# Shaping a minibinder against CutA, swap by swap

A tryptophan sits on a strand of the bacterial divalent-cation tolerance protein CutA, offering a broad aromatic face and a ring NH that can donate a hydrogen bond. It belongs to a site that also takes in a glutamate-bearing strand, short stretches of helix and a loop with neighbouring proline and tyrosine residues. Our binder is an 82-residue helical miniprotein. Every structure here, and every effect on binding, comes from computer prediction and not from measurement.

The target sequence: MPVNHQIILCTCPDQCSAETIAHLLIERHLAACVNILPGLTSIYRWQNTVETAQEHLLLIKSNRQGFPAIETLIKENHPYQIPEIIALPIENGSREYLQWIDSCHSPD

The starting binder: GIDVELEAPPGASEAERFRLSRRLVHALFRAMGENRPPEEVAELARAVIRALRRLGPDDERVARVVERYFLRWLREVERAAQ

Predicted structure:
Amino acid sequence: MPVNHQIILCTCPDQCSAETIAHLLIERHLAACVNILPGLTSIYRWQNTVETAQEHLLLIKSNRQGFPAIETLIKENHPYQIPEIIALPIENGSREYLQWIDSCHSPD
Amino acid sequence: GIDVELEAPPGASEAERFRLSRRLVHALFRAMGENRPPEEVAELARAVIRALRRLGPDDERVARVVERYFLRWLREVERAAQ
């Protein structure tokens, strides 16, 4: 069976928005864990001008079945018009850790 | 103060409106994070929220979210002043 566990990447403009989204994801049993990494520098071009912004990165540990609900929650609580929400498959992980991720999607 | 472009050019594409929306959000959140005077931040917040609402019919959600974060920041500043 293919591995269904995922890390979802999402960028936030500050610590407060990152913490708000992270806490909601945990409270609603959509993620097992959320890491918040400060110090993200985003560099992009806009109308021939290179822009730089300081952001925070969320690493959301979940599974494939949770992605639609996670996307909805993030969009409803994110201050960007189009938030960065991308999922990466976890190819391998320790058995006990992956089982723990699965257990966090049950309200029990 | 903080200088941010508040209007999209006439006929702006979706990508151009997205860029402006992101810049408006960053300007306000930077001012809050720097703990600028509440009166200055409030004036900027009103301008940013109005601008976000003008960007399109689907931008009302983003404007409400941004307003919620500003109001939370304002309550925290007012509590600390007591």
């Amino acid at each position: 069976m293919p591995v269904n566990h995922q890390i979802i990447l999402c960028t936030c403009p500050d610590q407060c928005s990152a913490e708000t989204i992270a806490h909601l994801l945990i409270e609603r049993h959509l993620a097992a864990c959320v890491n918040i990494l400060p110090g993200l520098t985003s560099i992009y071009r806009w109308q021939n001008t290179v822009e730089t912004a300081q952001e925070h990165l969320l690493l959301i540990k979940s599974n494939r079945q949770g992605f639609p609900a996670i996307e909805t929650l993030i969009k409803e609580n994110h201050p960007y018009q189009i938030p960065e929400i991308i999922a990466l498959p976890i190819e391998n992980g320790s058995r006990e850790y992956l089982q723990w991720i699965d257990s966090c999607h049950s309200p029990d | 103060g903080i200088d941010v472009e508040l209007e999209a050019p006439p006929g702006a594409s979706e990508a151009e409106r997205f860029r402006l929306s992101r810049r408006l959000v960053h300007a306000l959140f930077r001012a809050m994070g720097e703990n600028r005077p509440p009166e200055e931040v409030a004036e900027l917040a009103r301008a940013v929220i109005r601008a976000l609402r003008r960007l399109g019919p689907d931008d009302e959600r983003v404007a409400r979210v941004v307003e919620r974060y500003f109001l939370r920041w304002l309550r925290e500043v007012e509590r600390a002043a007591q």

The binder meets CutA with its first and third helices. Helix 1 runs past the target's Trp46, Glu51, Glu55 and Tyr80, while helix 3 lies along the stretch from Lys75 to Gln81 and reaches Cys16, Ser17 and Thr20. Each step makes one or more swaps, always in the binder, and is compared with the best design so far, the incumbent.

## What do Phe18 to Ile and Arg19 to His do together?

The modelled interaction gets stronger, and this design becomes the incumbent. In helix 1, Arg19 lay against the target's Trp46 and formed a salt bridge with Glu51. His19 touches both and hydrogen bonds to both, which suits a compact polar ring. Ile18 keeps the old phenylalanine's contact with the target's Ile82 but lets go of Gln81. Elsewhere in the binder, Ala15 gains contact with Trp46, and Asp59 loses its hydrogen bond to Gln81. This step alone cannot divide the credit between the swaps.

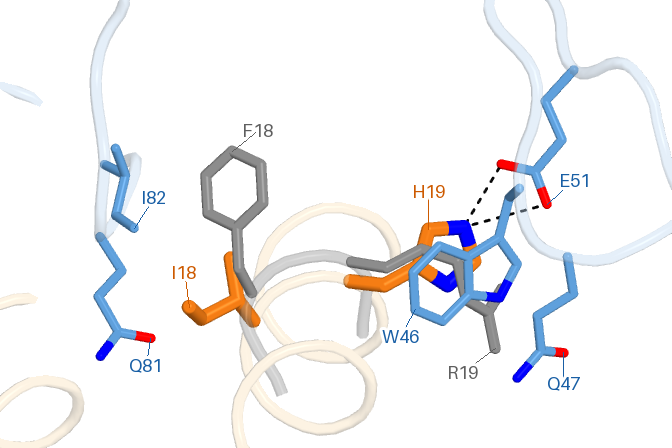
Arg19 to His and Phe18 to Ile near Trp46, Glu51 and Ile82, with old side chains in gray, new ones in orange and target residues in blue. Only one of the repeated predictions is pictured each time, with dashes for its possible hydrogen bonds; the description keeps to bonds found in a majority of the models.

## How does the binder fare with Arg22 to Ala and Arg72 to Val?

It is inferior by the score, so the incumbent stays. Arg22 paired with the target's Glu55 and rested against Tyr80, and alanine holds neither. In helix 3, Arg72 touched the target's Cys16 and hydrogen bonded to Thr20, whereas valine only grazes Cys16. The binder's His26 also slips away from Pro13 and Glu55. Both swaps give up reach and polar groups, and either could account for the loss.

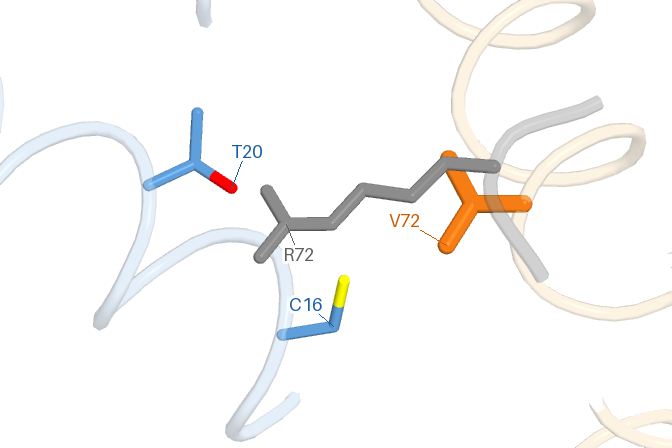
Arg72 to Val beside the target's Cys16 and Thr20.

## What happens with Ile18 to Phe?

The modelled interaction gets weaker, and Ile18 is retained. Restoring the original ring widens this position's reach from the target's Ile82 to Trp46 and Gln81 as well. However, the binder's Glu16 loses touch with Trp46, and its His26 with Pro13. The bulkier side chain may disturb how the rest of the helix sits.

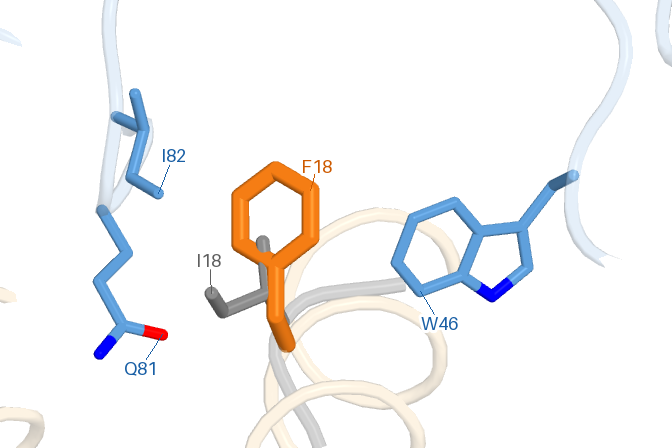
Ile18 to Phe among the target's Trp46, Gln81 and Ile82.

## Where do His19 to Arg and Tyr69 to Phe lead?

They lead to a weaker modelled interaction, and neither is kept. Arg19 regains the salt bridge with the target's Glu51 but lacks histidine's hydrogen bond to Trp46, and the binder's Ala15 and Glu16 both leave that tryptophan. Phe69 still covers the target's Cys16, Ser17 and Thr20, but without a hydroxyl it cannot bond to the backbone of Asn77. Either missing bond could matter.

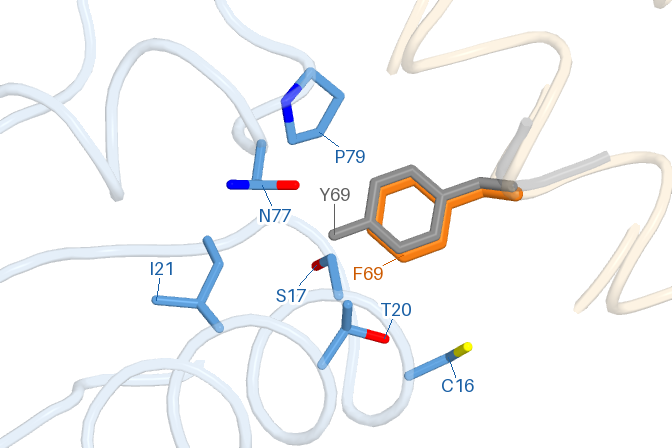
Tyr69 to Phe near the target's Cys16, Ser17, Thr20 and Asn77.

## What comes of Ile18 to Trp, Arg23 to Asn and Val65 to Phe?

The result is far inferior by the score and is discarded. In the incumbent, Ile18 meets the target's Ile82, Arg23 just brushes Glu51, and Val65 sits against Asn77 and His78. After the swaps the binder cannot be placed reliably, so there are no new contacts to read. Crowding by the large aromatic rings is plausible but unproven.

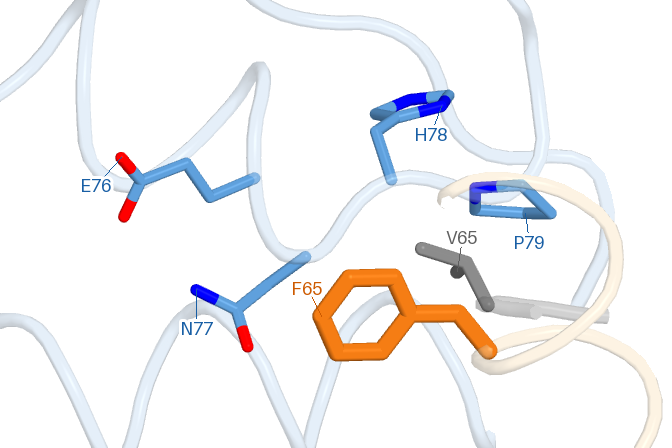
Val65 to Phe with the target's Glu76, Asn77, His78 and Pro79.

## What does His26 to Gln change?

The modelled interaction gets stronger, making Gln26 part of the incumbent. His26, in helix 1, touched the target's Pro13, Glu55 and Tyr80 and hydrogen bonded to that tyrosine. Glutamine keeps only the contact and bond with Tyr80. Its flexible amide may meet the tyrosine at a better angle, though the contacts alone do not explain the gain.

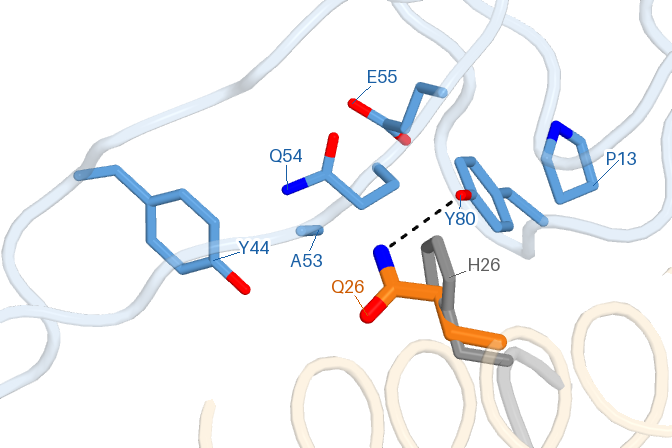
His26 to Gln near the target's Pro13, Tyr44, Glu55 and Tyr80.

## How do Gln26 to Leu, Asp58 to Ser and Tyr69 to His play out?

This trio is inferior by the score, and the incumbent stands. Leu26 makes nonpolar contact with the target's Pro13, Ala53 and Tyr80 but forfeits glutamine's hydrogen bond. Ser58 skims Gln81, where aspartate had no lasting contact. His69 preserves the bond to the target's Asn77 backbone but no longer reaches Cys16. Lost bonding at 26 and lost coverage at 69 are both candidate causes.

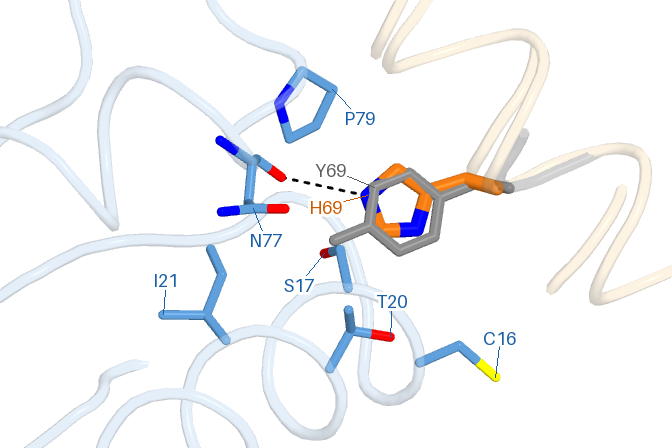
Tyr69 to His beside the target's Cys16, Ser17, Thr20 and Asn77.

## What is the effect of Ala15 to Met, Asp58 to Leu and Arg68 to Phe?

The modelled interaction is essentially unchanged, so the swaps are not adopted. Met15 touches the target's Trp46 more lightly than alanine did, and Leu58 only just reaches Gln81. Phe68 trades arginine's hydrogen bond to Asn77 for a glancing contact with Thr20, while the binder's Tyr69 picks up Pro79. These positions may be tolerant, or small gains and losses may cancel.

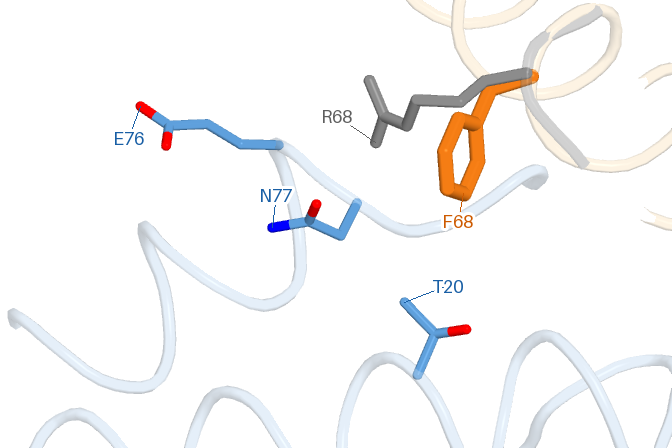
Arg68 to Phe near the target's Thr20, Glu76 and Asn77.

## What does Tyr69 to His do on its own?

It weakens the modelled interaction, and tyrosine stays. Histidine again holds the target's Ser17, Thr20 and Asn77 backbone while missing Cys16. The binder's Arg68 gains a bond to the Glu76 backbone, but its Val65 loses Pro79. The hydrogen bond at 69 therefore seems insufficient by itself, and the longer tyrosine's coverage of the target helix probably counts too.

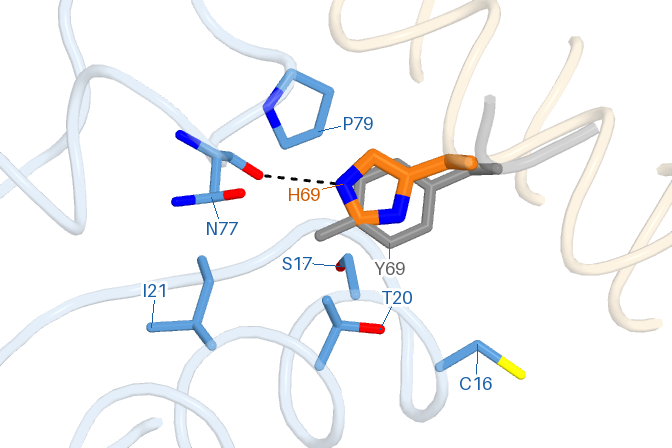
Tyr69 to His as a single swap, with the target's Cys16, Ser17, Thr20 and Asn77.

## How about Ile18 to Leu with His19 to Arg?

By the score the pair is inferior, and it is set aside. Leu18 shifts from the target's Ile82 to Trp46 and Gln81. Arg19 forms a salt bridge with Glu51 and a hydrogen bond to Thr49, but gives up histidine's bond to Trp46. The binder's Ala15 gains a backbone bond to Trp46, while its Glu16 loses both Trp46 and Gln47. The new polar links apparently fail to repay that rearrangement, whichever swap drives it.

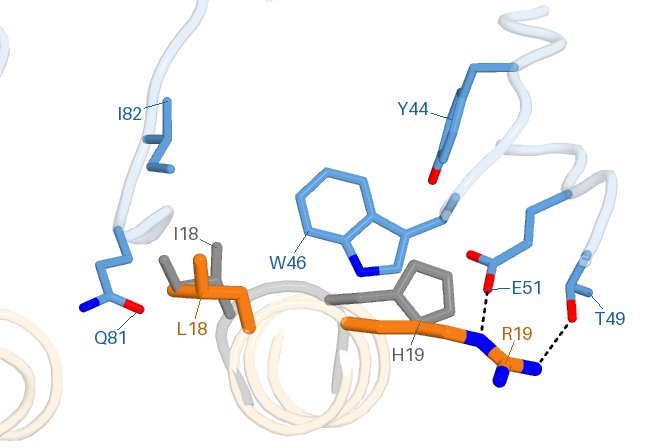
His19 to Arg and Ile18 to Leu near the target's Trp46, Thr49, Glu51 and Ile82.

## What follows from Ile18 to Met, Val25 to Met and Arg61 to Asp?

The design is far inferior by the score and goes no further. No trustworthy arrangement of the complex emerges, so only the old contacts offer clues. Ile18 touched the target's Ile82, Val25 nestled against Pro79 and Tyr80, and Arg61 bonded to the backbone of Lys75. Methionine may be too long for the space at 25, and aspartate cannot donate a hydrogen bond as arginine does, but no swap can be singled out.

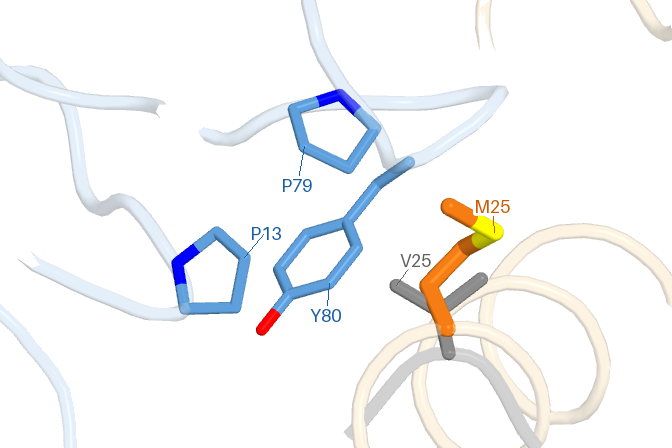
Val25 to Met beside the target's Pro13, Pro79 and Tyr80.

## What difference does Val65 to His make?

The modelled interaction gets weaker, leaving Val65 in place. From helix 3, valine fits against the target's Asn77, His78 and Pro79. Histidine moves toward Glu76, bonding to its backbone and keeping Asn77 but abandoning His78 and Pro79. The binder's Val66 loses Pro79 too, although Tyr69 gains it. A small nonpolar side chain seems to let the helix lie closer to this loop.

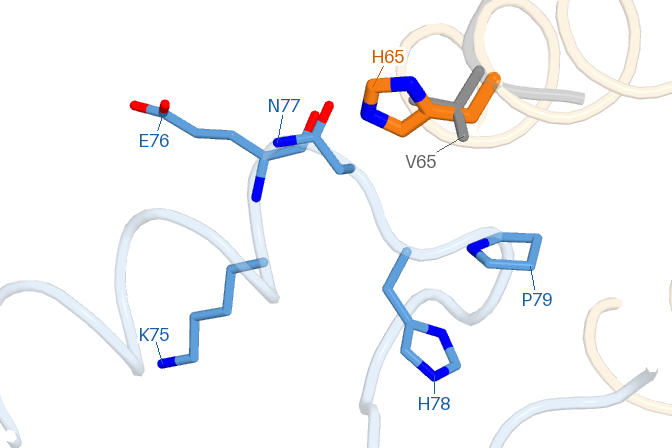
Val65 to His along the target's stretch from Lys75 to Pro79.

## How do Glu16 to Gly and Tyr69 to Met turn out?

Together they weaken the modelled interaction, and both are dropped. The binder's Glu16 leaned on the target's Trp46 and hydrogen bonded to Gln47, while glycine, which also tends to loosen helices, hardly reaches Trp46. Met69 retains only Ser17, losing Cys16, Thr20 and the Asn77 backbone bond. Each helix sheds contacts, so the cost cannot be assigned to one swap.

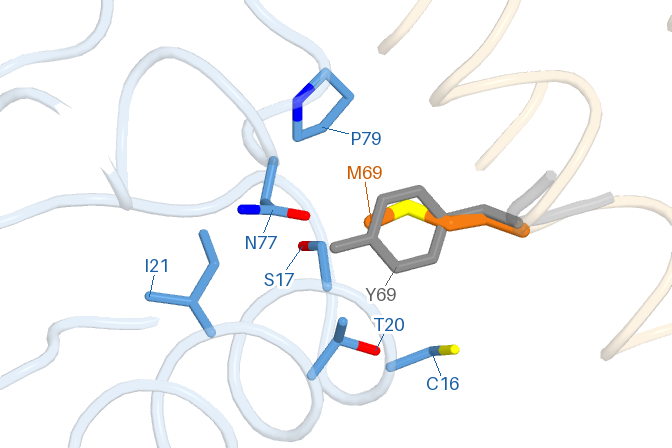
Tyr69 to Met near the target's Cys16, Ser17, Thr20 and Asn77.

## Where do Arg22 to Gln, Arg61 to Asn and Val62 to Ser leave the design?

It is about level by the score, and the incumbent carries on. Gln22 rests against the target's Tyr80 just as Arg22 does in this incumbent. Asn61 loses the bond to the Lys75 backbone, while Ser62 exchanges valine's contact with Gln81 for a bond to the backbone of Pro79. One backbone bond may offset the other.

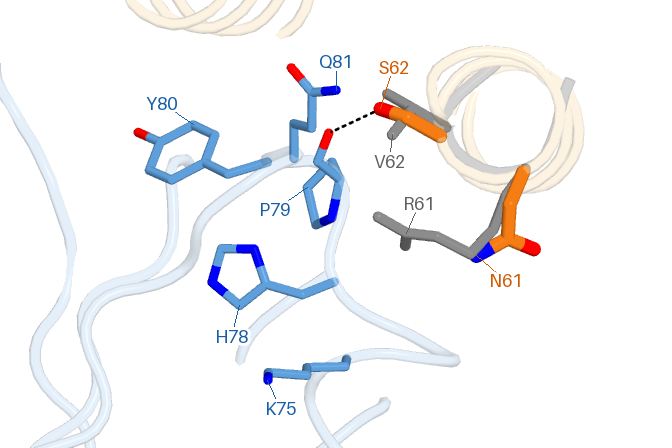
Val62 to Ser and Arg61 to Asn near the target's Lys75, Pro79 and Gln81.

## What happens with His19 to Phe?

The modelled interaction weakens, so His19 remains. Phenylalanine still lies against the target's Trp46 but cannot make histidine's hydrogen bonds, and it loses Glu51 entirely. The binder's Ala15 also comes off Trp46. With this swap isolated, the likely lesson is that the ring needs its polar nitrogens here.

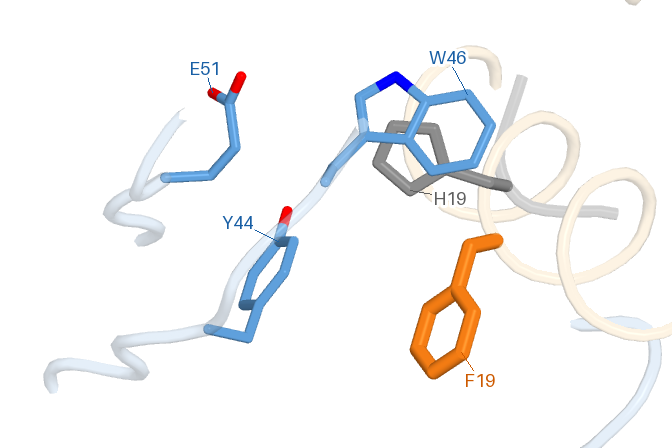
His19 to Phe among the target's Tyr44, Trp46 and Glu51.

## What does Asp59 to Phe do?

This swap is superior by the score and joins the incumbent. Asp59, in helix 3, had no persistent contact with the target by this point. Phenylalanine settles against the target's Gln81, and the backbone of the binder's Asp58 now hydrogen bonds to that same residue. The ring probably gives the glutamine a surface to lie on, steadying it for the bond.

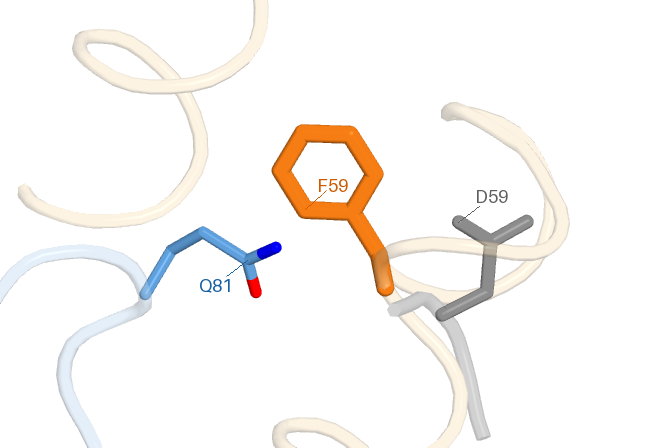
Asp59 to Phe next to the target's Gln81.

## How do Ile18 to Arg and Arg72 to Gln compare with the incumbent?

They give a weaker modelled interaction and are not carried forward. Ile18 now touches the target's Gln81 as well as Ile82, whereas arginine keeps only Ile82 and brings a charge next to that nonpolar side chain. Gln72 brushes the target's Cys16 and Thr20 without arginine's hydrogen bond, perhaps because it is too short. Either change could be responsible.

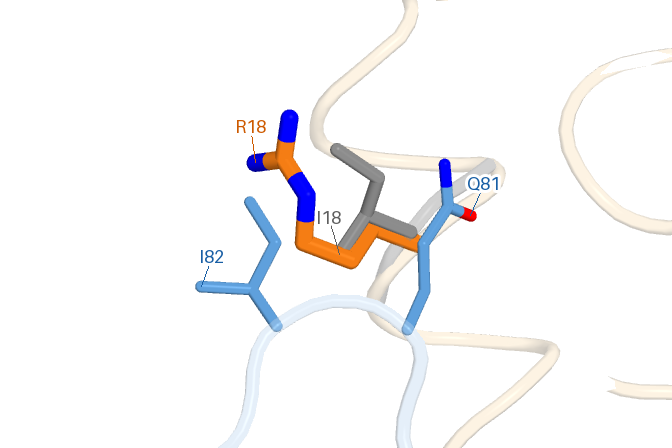
Ile18 to Arg beside the target's Gln81 and Ile82.

## What comes of Phe29 to Gln, Met32 to Arg and Val62 to Gln?

The modelled interaction gets stronger, and all three swaps enter the incumbent. Gln29 keeps the target's Asp14 but gives up phenylalanine's contacts with Pro13 and Pro79. Arg32 forms a salt bridge with Asp14, where methionine had no regular partner. Val62 touched only Gln81, while Gln62 extends along Pro79, Tyr80 and Gln81 and bonds to the Pro79 backbone. The binder's Val25 and Tyr69 gain Pro13 and Pro79 respectively, though Val65 loses Pro79. The new polar pairings plausibly help, but the credit belongs to the set.

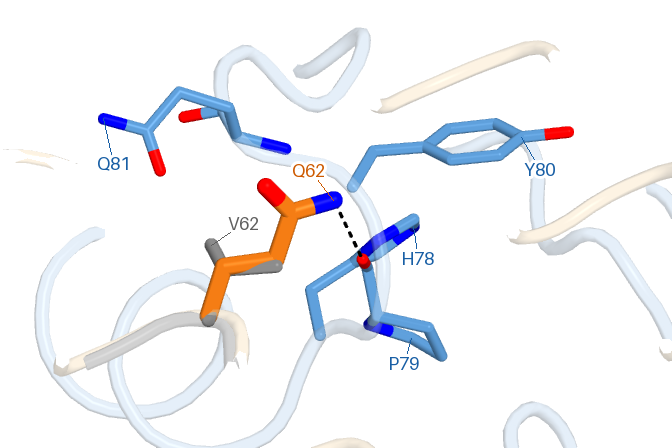
Val62 to Gln along the target's His78, Pro79, Tyr80 and Gln81.

## What is the result of Phe59 to Ser?

Serine is inferior by the score, so Phe59 is kept. The small side chain makes only faint contact with the target's Gln81. Farther away, the binder's His19 loses its close packing with Glu51, and Arg68 its bond to the Glu76 backbone. Since both aspartate and serine trail phenylalanine, the benefit seems to come from the ring's surface and not simply from removing a charge.

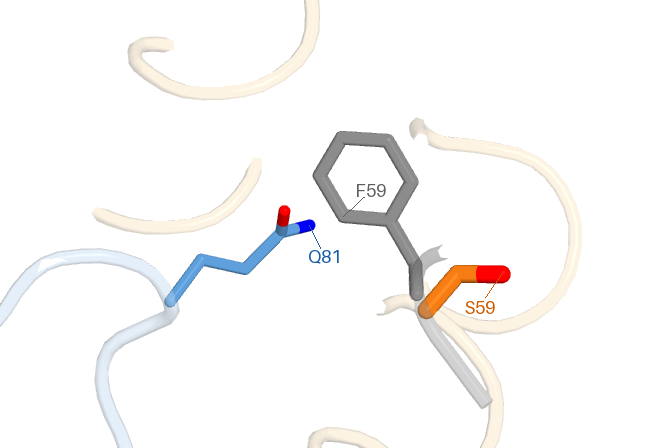
Phe59 to Ser next to the target's Gln81.

## What does CutA want from a binder?

The best design is the one produced by the swaps at 29, 32 and 62, and it also carries Ile18, His19, Gln26 and Phe59. It is far superior to the start by the score, and its interface is predicted with confidence.

The final binder: GIDVELEAPPGASEAERIHLSRRLVQALQRARGENRPPEEVAELARAVIRALRRLGPDFERQARVVERYFLRWLREVERAAQ

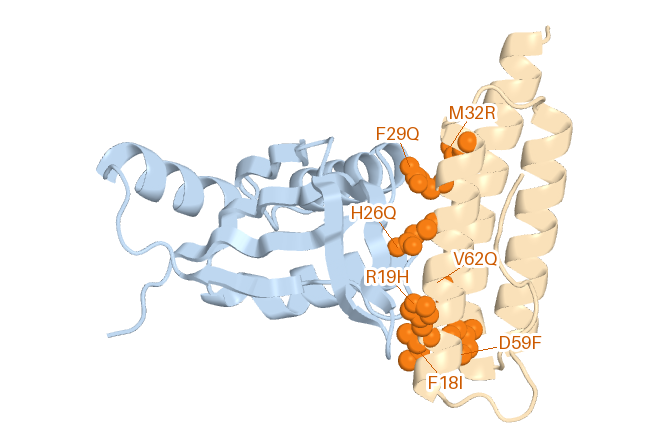
The final complex, with the target in pale blue, the binder in pale orange and side chains that differ from the start as orange spheres.

On helix 1, the predictions favor a polar ring, His19, between the target's Trp46 and Glu51, with a compact Ile18 against Ile82. They favor an amide at 26, which in the final model hydrogen bonds to both Tyr80 and Tyr44. Gln29 and Arg32 facing Asp14 are supported as a package with Gln62, which bonds to the Pro79 backbone.

On helix 3, they favor an aromatic Phe59 against the target's Gln81, a small Val65 beside Asn77 and His78, and Tyr69 spanning Cys16 to Thr20 while bonding to the Asn77 backbone. Val25 and Arg72 look worth keeping, though they were only changed alongside other residues.

The predictions argue against phenylalanine at 18 or 19, histidine at 65 or 69, and small polar residues at 59. Extra contacts at one position are a poor guide when they come at the expense of neighbouring residues' hold on the target's Trp46 or its Pro79 loop.